# Designing a minibinder for a PepSY domain-containing protein

The target is a PepSY domain-containing protein from Lachnospiraceae.

Target sequence: MKRNKKRYLTGVLLLILATFIYIEAQPYEVVSSSVFSSSDLTETRLYVIMNTLLPAEEASFAKNVISDYQKINGPRGKASYELRLYRTEVHYKLHIEYTVIVCDADGQVL

Starting binder sequence: GLPYVQEYILPAEDVDDALAFVEPVKERNGYKMKVKKVPAADVPQADPDDADGYYYIIYLYRP

All structures and binding effects described here are computed, not measured.

## Gln45Met

The binder's loop residue Gln45 rests against target Phe36. Does Gln45Met make a better binder than the starting design?

No, it is predicted to be poorer. The candidate has no reliable docked position, so contacts cannot explain why.

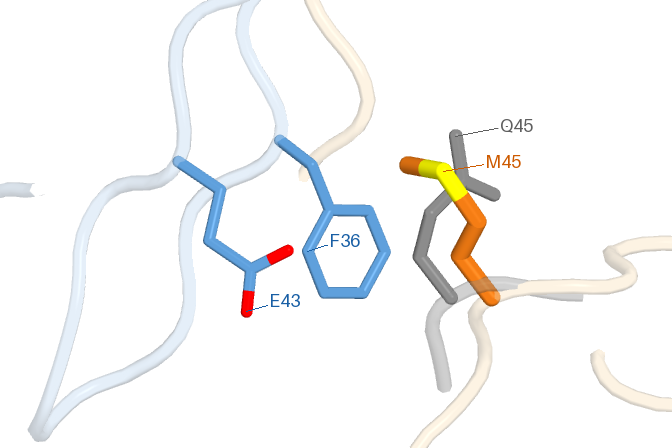
Gln45Met near target Phe36 and Glu43, with the old side chain gray, the new one orange and target residues blue. Only one of the repeated predictions is pictured each time, with dashes for its possible hydrogen bonds; the description keeps to bonds found in a majority of the models.

## Tyr4Leu/Tyr8Ser

Binder Tyr4 makes a backbone hydrogen bond with target Ser32, and binder Tyr8 lies against target Val35. How well does Tyr4Leu/Tyr8Ser bind?

Probably less well, and the model cannot place it confidently. Losing either aromatic ring could be responsible.

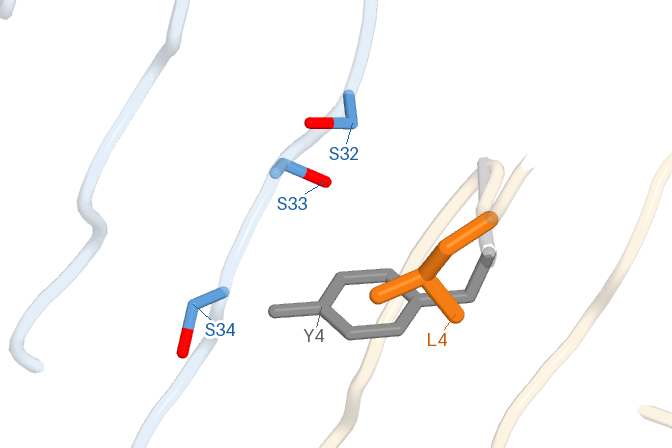
Tyr4Leu with target Ser32, Ser33 and Ser34.

## Pro11Lys/Val15Ile

Binder Pro11 touches target Ser38, while the binder's helical Val15 makes no lasting contact. Would Pro11Lys/Val15Ile make the complex more or less stable?

Predicted stability is about equal. Lys11 only grazes target Ser37 and Ile15 stays off the interface, so neither substitution is kept.

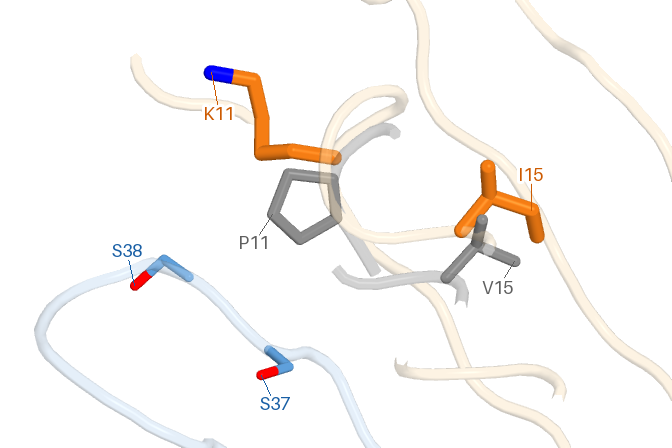
Pro11Lys/Val15Ile with target Ser37 and Ser38.

## Val5Ile/Gln6Asn

In the binder's first strand, Val5 hydrogen-bonds through backbone to target Ser32 and Ser33, and Gln6 brushes target Ser33 and Asn73. Does Val5Ile/Gln6Asn weaken or strengthen association?

It is predicted to weaken it. No dependable arrangement emerges, leaving the cause unclear.

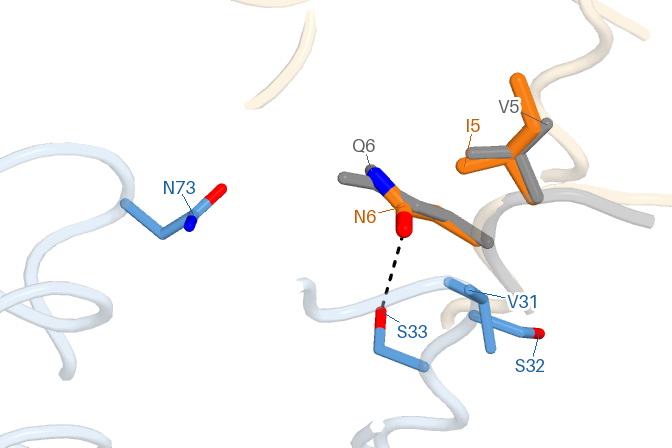
Val5Ile/Gln6Asn with target Val31, Ser32, Ser33 and Asn73.

## Gly1Leu

The binder's terminal Gly1 skims target Tyr92 and His95. Is Gly1Leu better than the best design so far, still the starting one?

No, they are predicted to be on par. Leu1 meets target Tyr92 and Lys93, but binder Leu2 loses its backbone hydrogen bond to Tyr92, perhaps cancelling the gain.

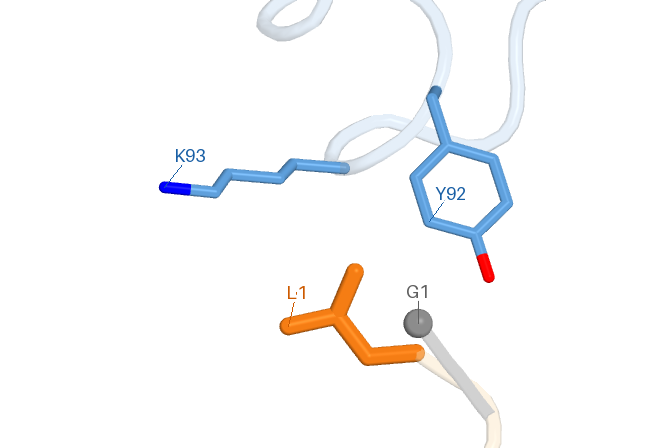
Gly1Leu with target Tyr92 and Lys93.

## Glu7Tyr/Gln45Val

Binder Glu7 pairs its backbone with target Ser33 and Val35 and hydrogen-bonds to Ser34, while binder Gln45 touches target Phe36. After Glu7Tyr/Gln45Val, how does binding fare?

It is probably far worse, with no trustworthy placement. Either polar side chain may be missed.

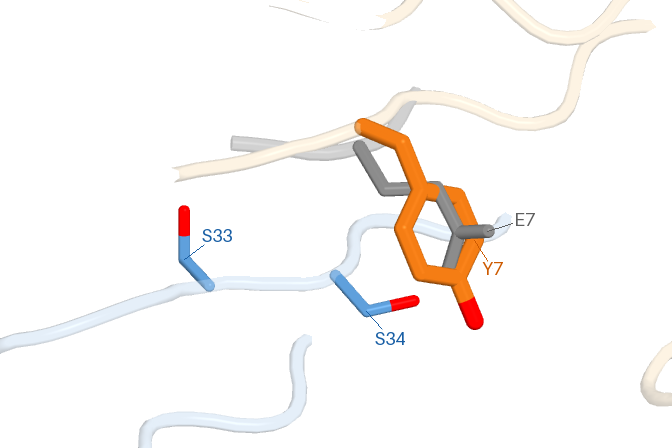
Glu7Tyr, laid onto the earlier design's pose, with target Ser33 and Ser34.

## Gly1Ser

Binder Gly1 has only glancing contact with target Tyr92 and His95. Would Gly1Ser change the complex's stability?

Hardly, in the prediction. Ser1 settles against target Tyr92, but like leucine brings no benefit, suggesting this terminus matters little.

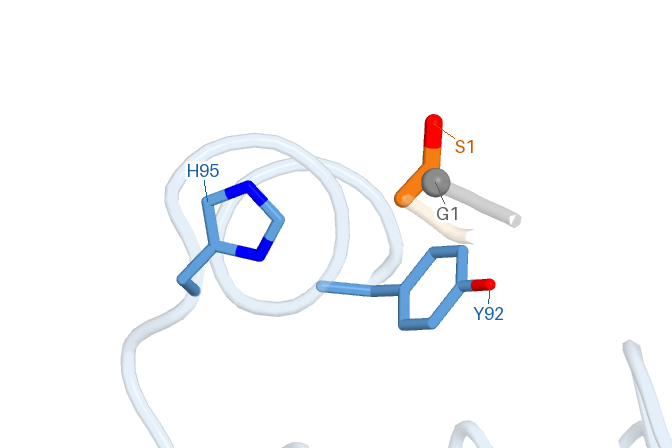
Gly1Ser with target Tyr92 and His95.

## Val5Met/Pro11Lys

Binder Val5 hydrogen-bonds to target Ser32 and Ser33, and binder Pro11 sits against target Ser38. Does Val5Met/Pro11Lys loosen or tighten the association?

It is predicted to tighten it, and both substitutions are carried forward. Met5 keeps only the Ser33 bond. Lys11 retains the Ser38 contact and pairs with target Ser37, plausibly because it has the backbone NH that proline lacks. Binder Arg28 gains a hydrogen bond to target Ile72's backbone, while binder Tyr4 and Val43 lose their links to target Ser32 and Phe36, respectively. Pro11Lys brought no gain alongside Val15Ile, so Met5 or the combination may matter.

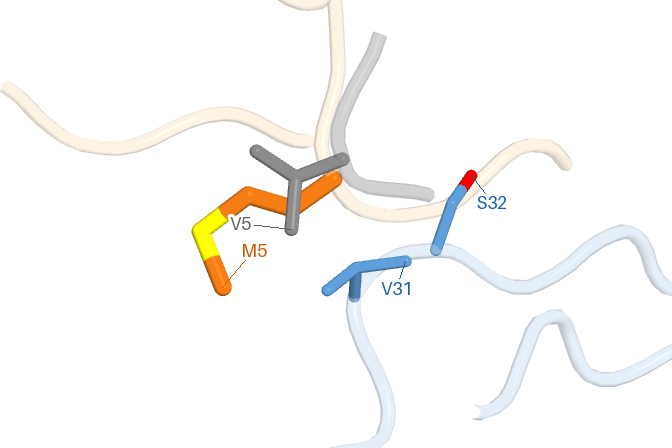
Val5Met with target Val31 and Ser32.

## Tyr4Phe

Binder Tyr4 now just brushes target Ser32 and Ser33. Does Tyr4Phe beat the best design so far?

No, the predictions are level, and tyrosine stays. Phe4 grazes target Val30 and Val31, while binder Leu2 and Val25 reach target Lys93 and Asn73, respectively. The hydroxyl seems dispensable in this design.

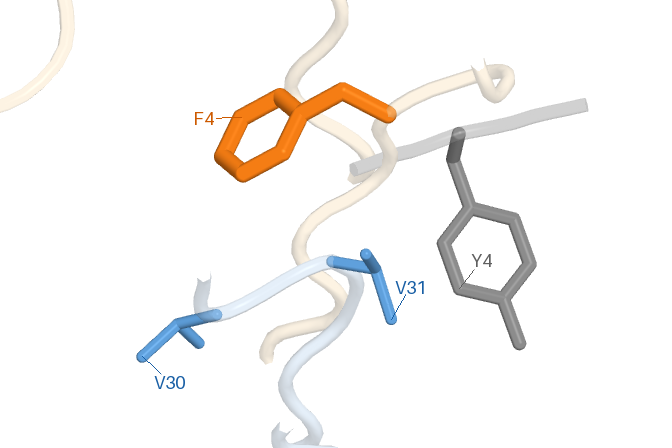
Tyr4Phe, with the old binder laid onto the new pose, beside target Val30 and Val31.

## Leu2Ile/Tyr8Pro

Binder Leu2 lightly touches target Ser32 and Tyr92, and binder Tyr8 covers target Val35. How well does Leu2Ile/Tyr8Pro bind?

Probably much less well, and its docking is uncertain. Proline fits poorly within a strand, making it the likelier culprit, though neither substitution is tested alone.

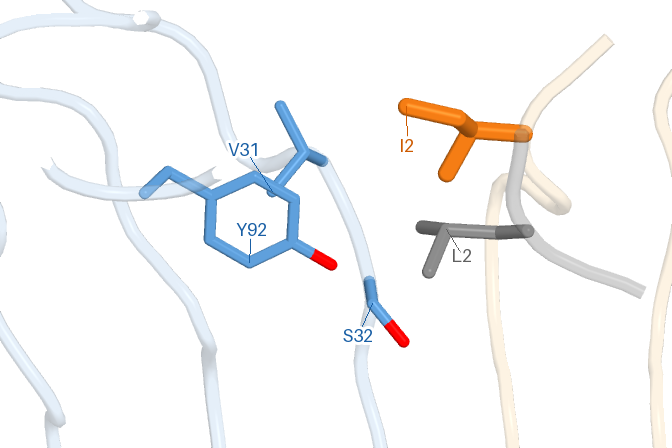
Leu2Ile with target Val31, Ser32 and Tyr92.

## Asn29Trp

Asn29, in the binder's first helix, has no regular contact with the target. Would Asn29Trp make the complex more or less stable?

More stable, the model predicts, and it is kept. Trp29 lies against target Ile72 and hydrogen-bonds to its backbone, a bond binder Arg28 gives up. The indole likely suits this spot by offering both a broad nonpolar face and an NH donor. Binder Pro3 also meets target Val30, and binder Tyr4 bonds to target Glu29 and pairs with Val31, extending the strand pairing.

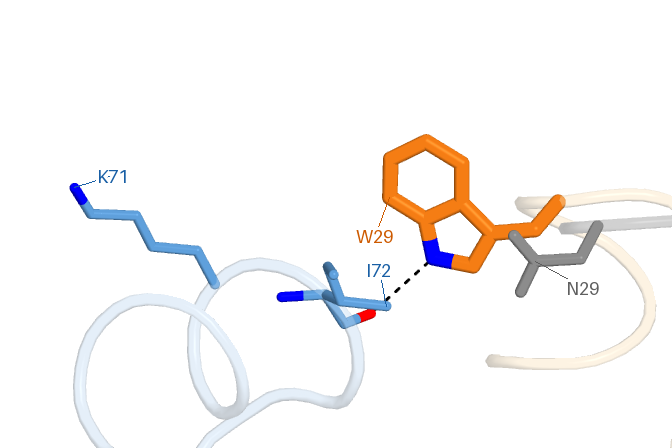
Asn29Trp with target Lys71 and Ile72.

## Arg28Glu

The binder's helical Arg28 now only skims target Lys71 and Ile72. Does Arg28Glu weaken or strengthen association?

It is predicted to strengthen it and is carried forward. Glu28 makes no persistent contact, so contacts do not explain the gain. Replacing a positive charge with a negative one near target Lys71 may help.

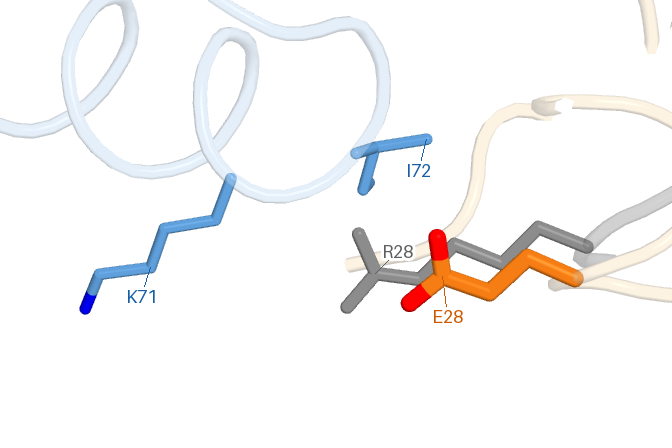
Arg28Glu with target Lys71 and Ile72.

## Gln45Met in the updated binder

Binder Gln45 still leans on target Phe36. Does Gln45Met improve on the best design so far?

No, it is again predicted to be poorer. Met45 keeps the Phe36 contact, while distant binder Tyr4 stops packing against target Val31. The cause is unclear, but a greasier side chain apparently does not help here.

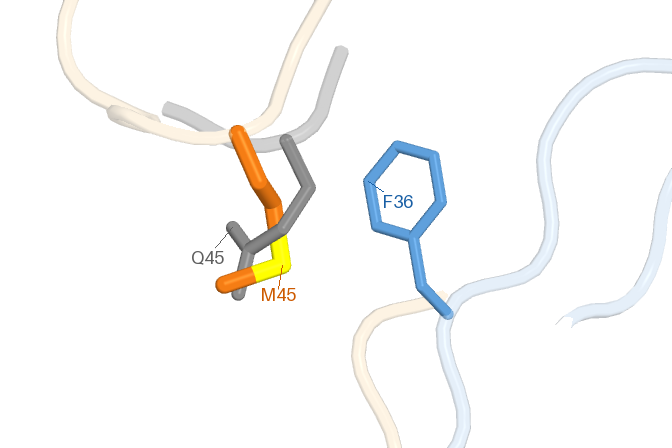
Gln45Met with target Phe36.

## Tyr8Glu/Lys11Gly

Binder Tyr8 covers target Val35 and hydrogen-bonds to Asn73, while binder Lys11 pairs with target Ser37 and touches Ser38. How well does Tyr8Glu/Lys11Gly bind?

Probably far less well. The binder shifts, and although Glu8 still touches Val35 and forms a salt bridge with target Arg76, the Asn73 bond disappears. Gly11 only grazes Ser37, and binder Tyr4 loses its bond to target Glu29. The missing ring and a floppier strand end may both contribute.

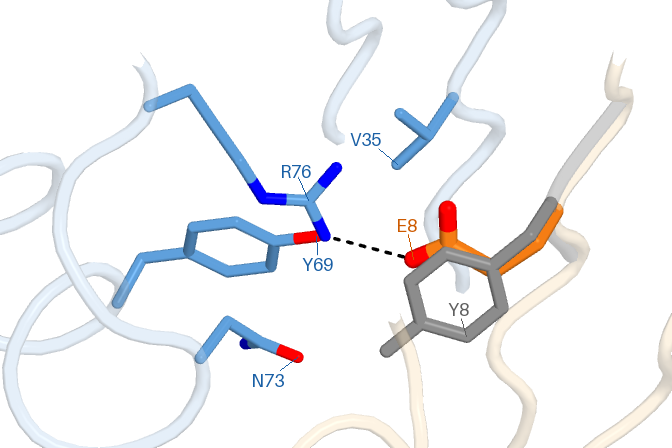
Tyr8Glu with target Val35, Tyr69, Asn73 and Arg76.

## Leu2Met/Glu7Lys

Binder Leu2 now rests on target Ile72, and binder Glu7 pairs with the target strand and hydrogen-bonds to Ser34. Would Leu2Met/Glu7Lys stabilize or destabilize the complex?

It is predicted to be much less stable. Met2 leaves the target, and Lys7 keeps its backbone pairing but lacks the Ser34 bond, perhaps because lysine cannot accept one. Binder Pro3 yields target Val30 to binder Tyr4, which loses its bonds to target Glu29 and Val31. Either substitution could underlie this fraying.

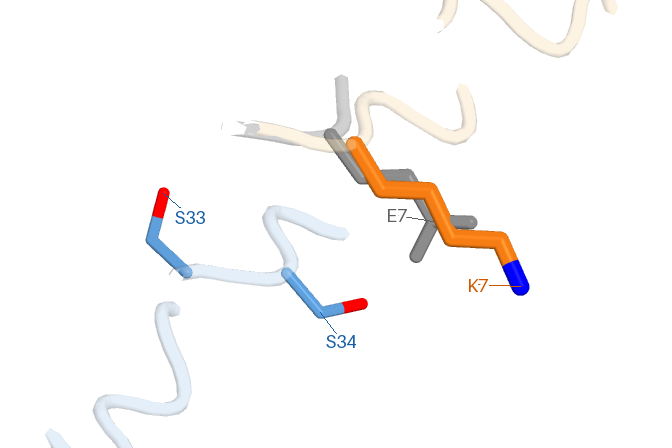
Glu7Lys with target Ser33 and Ser34.

## Trp29Asn

Binder Trp29 lies against target Ile72 and bonds to its backbone. Does Trp29Asn weaken or strengthen association?

The prediction is that it weakens it. Asn29 scarcely reaches Ile72, supporting the idea that tryptophan's size lets it bridge to the target helix.

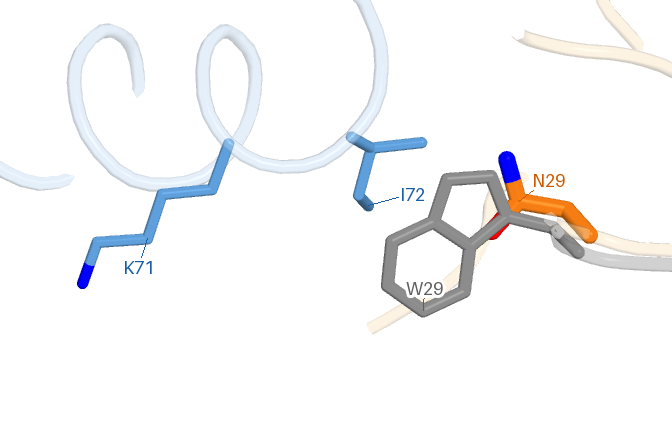
Trp29Asn with target Lys71 and Ile72.

## Met5Arg/Trp29Asn

Binder Met5 touches target Ser32 and pairs with Ser33, while binder Trp29 engages target Ile72. Is Met5Arg/Trp29Asn better than the best design so far?

No, it is predicted to be far poorer. Arg5 keeps its backbone pairing but loses Ser32, Asn29 has no lasting contact, and binder Tyr4 loses its bond to target Glu29. The drop exceeds that of Trp29Asn alone, suggesting arginine adds its own cost.

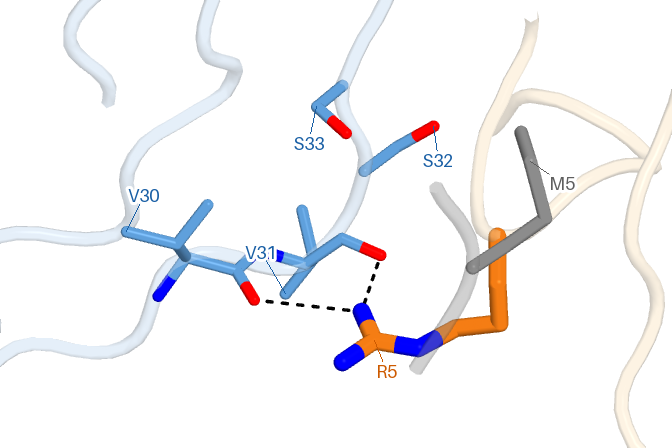
Met5Arg with target Val30, Val31, Ser32 and Ser33.

## What this target wants from a binder

The best design overall carries Val5Met/Pro11Lys/Arg28Glu/Asn29Trp. It is predicted to bind far better than the starting design, with a confidently modelled interface.

Final binder sequence: GLPYMQEYILKAEDVDDALAFVEPVKEEWGYKMKVKKVPAADVPQADPDDADGYYYIIYLYRP

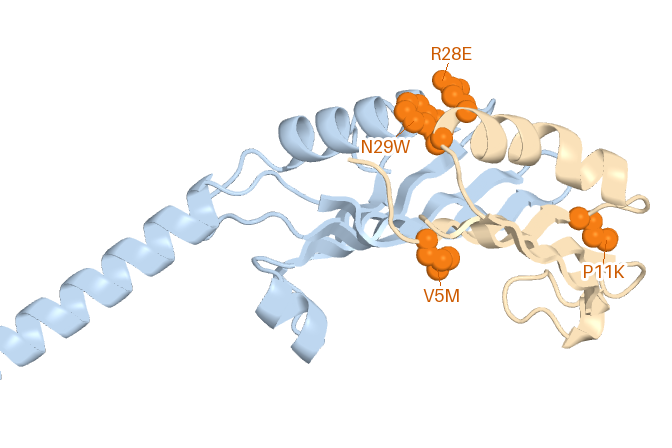
The whole final complex, with the target pale blue, the binder pale orange and side chains that differ from the start as orange spheres.

The predictions favor a binder whose residues 4 to 11 pair, backbone to backbone, along target Val31 to Ser37. On that stretch they favor an aromatic ring at binder position 4, methionine over arginine at 5, a hydrogen-bond acceptor at 7 for target Ser34, tyrosine at 8 for target Val35 and Asn73, and a backbone NH at 11, supplied by lysine. Most of these preferences come from paired substitutions and remain tentative.

Binder Ile9, Gln45 and Tyr55 gather around target Phe36, with glutamine preferred to methionine at 45. Against the target helix, binder Gln6 and Val25 meet Asn73, and binder Leu2 meets Ile72. The clearest predicted gains come from a large hydrogen-bonding aromatic at binder position 29, also against Ile72, and glutamate rather than arginine at 28.

The predictions argue against shrinking binder Trp29 and, less certainly, against replacing Glu7 or Tyr8 or putting proline or glycine into the pairing strand. Added contacts at binder position 1 bring no predicted benefit.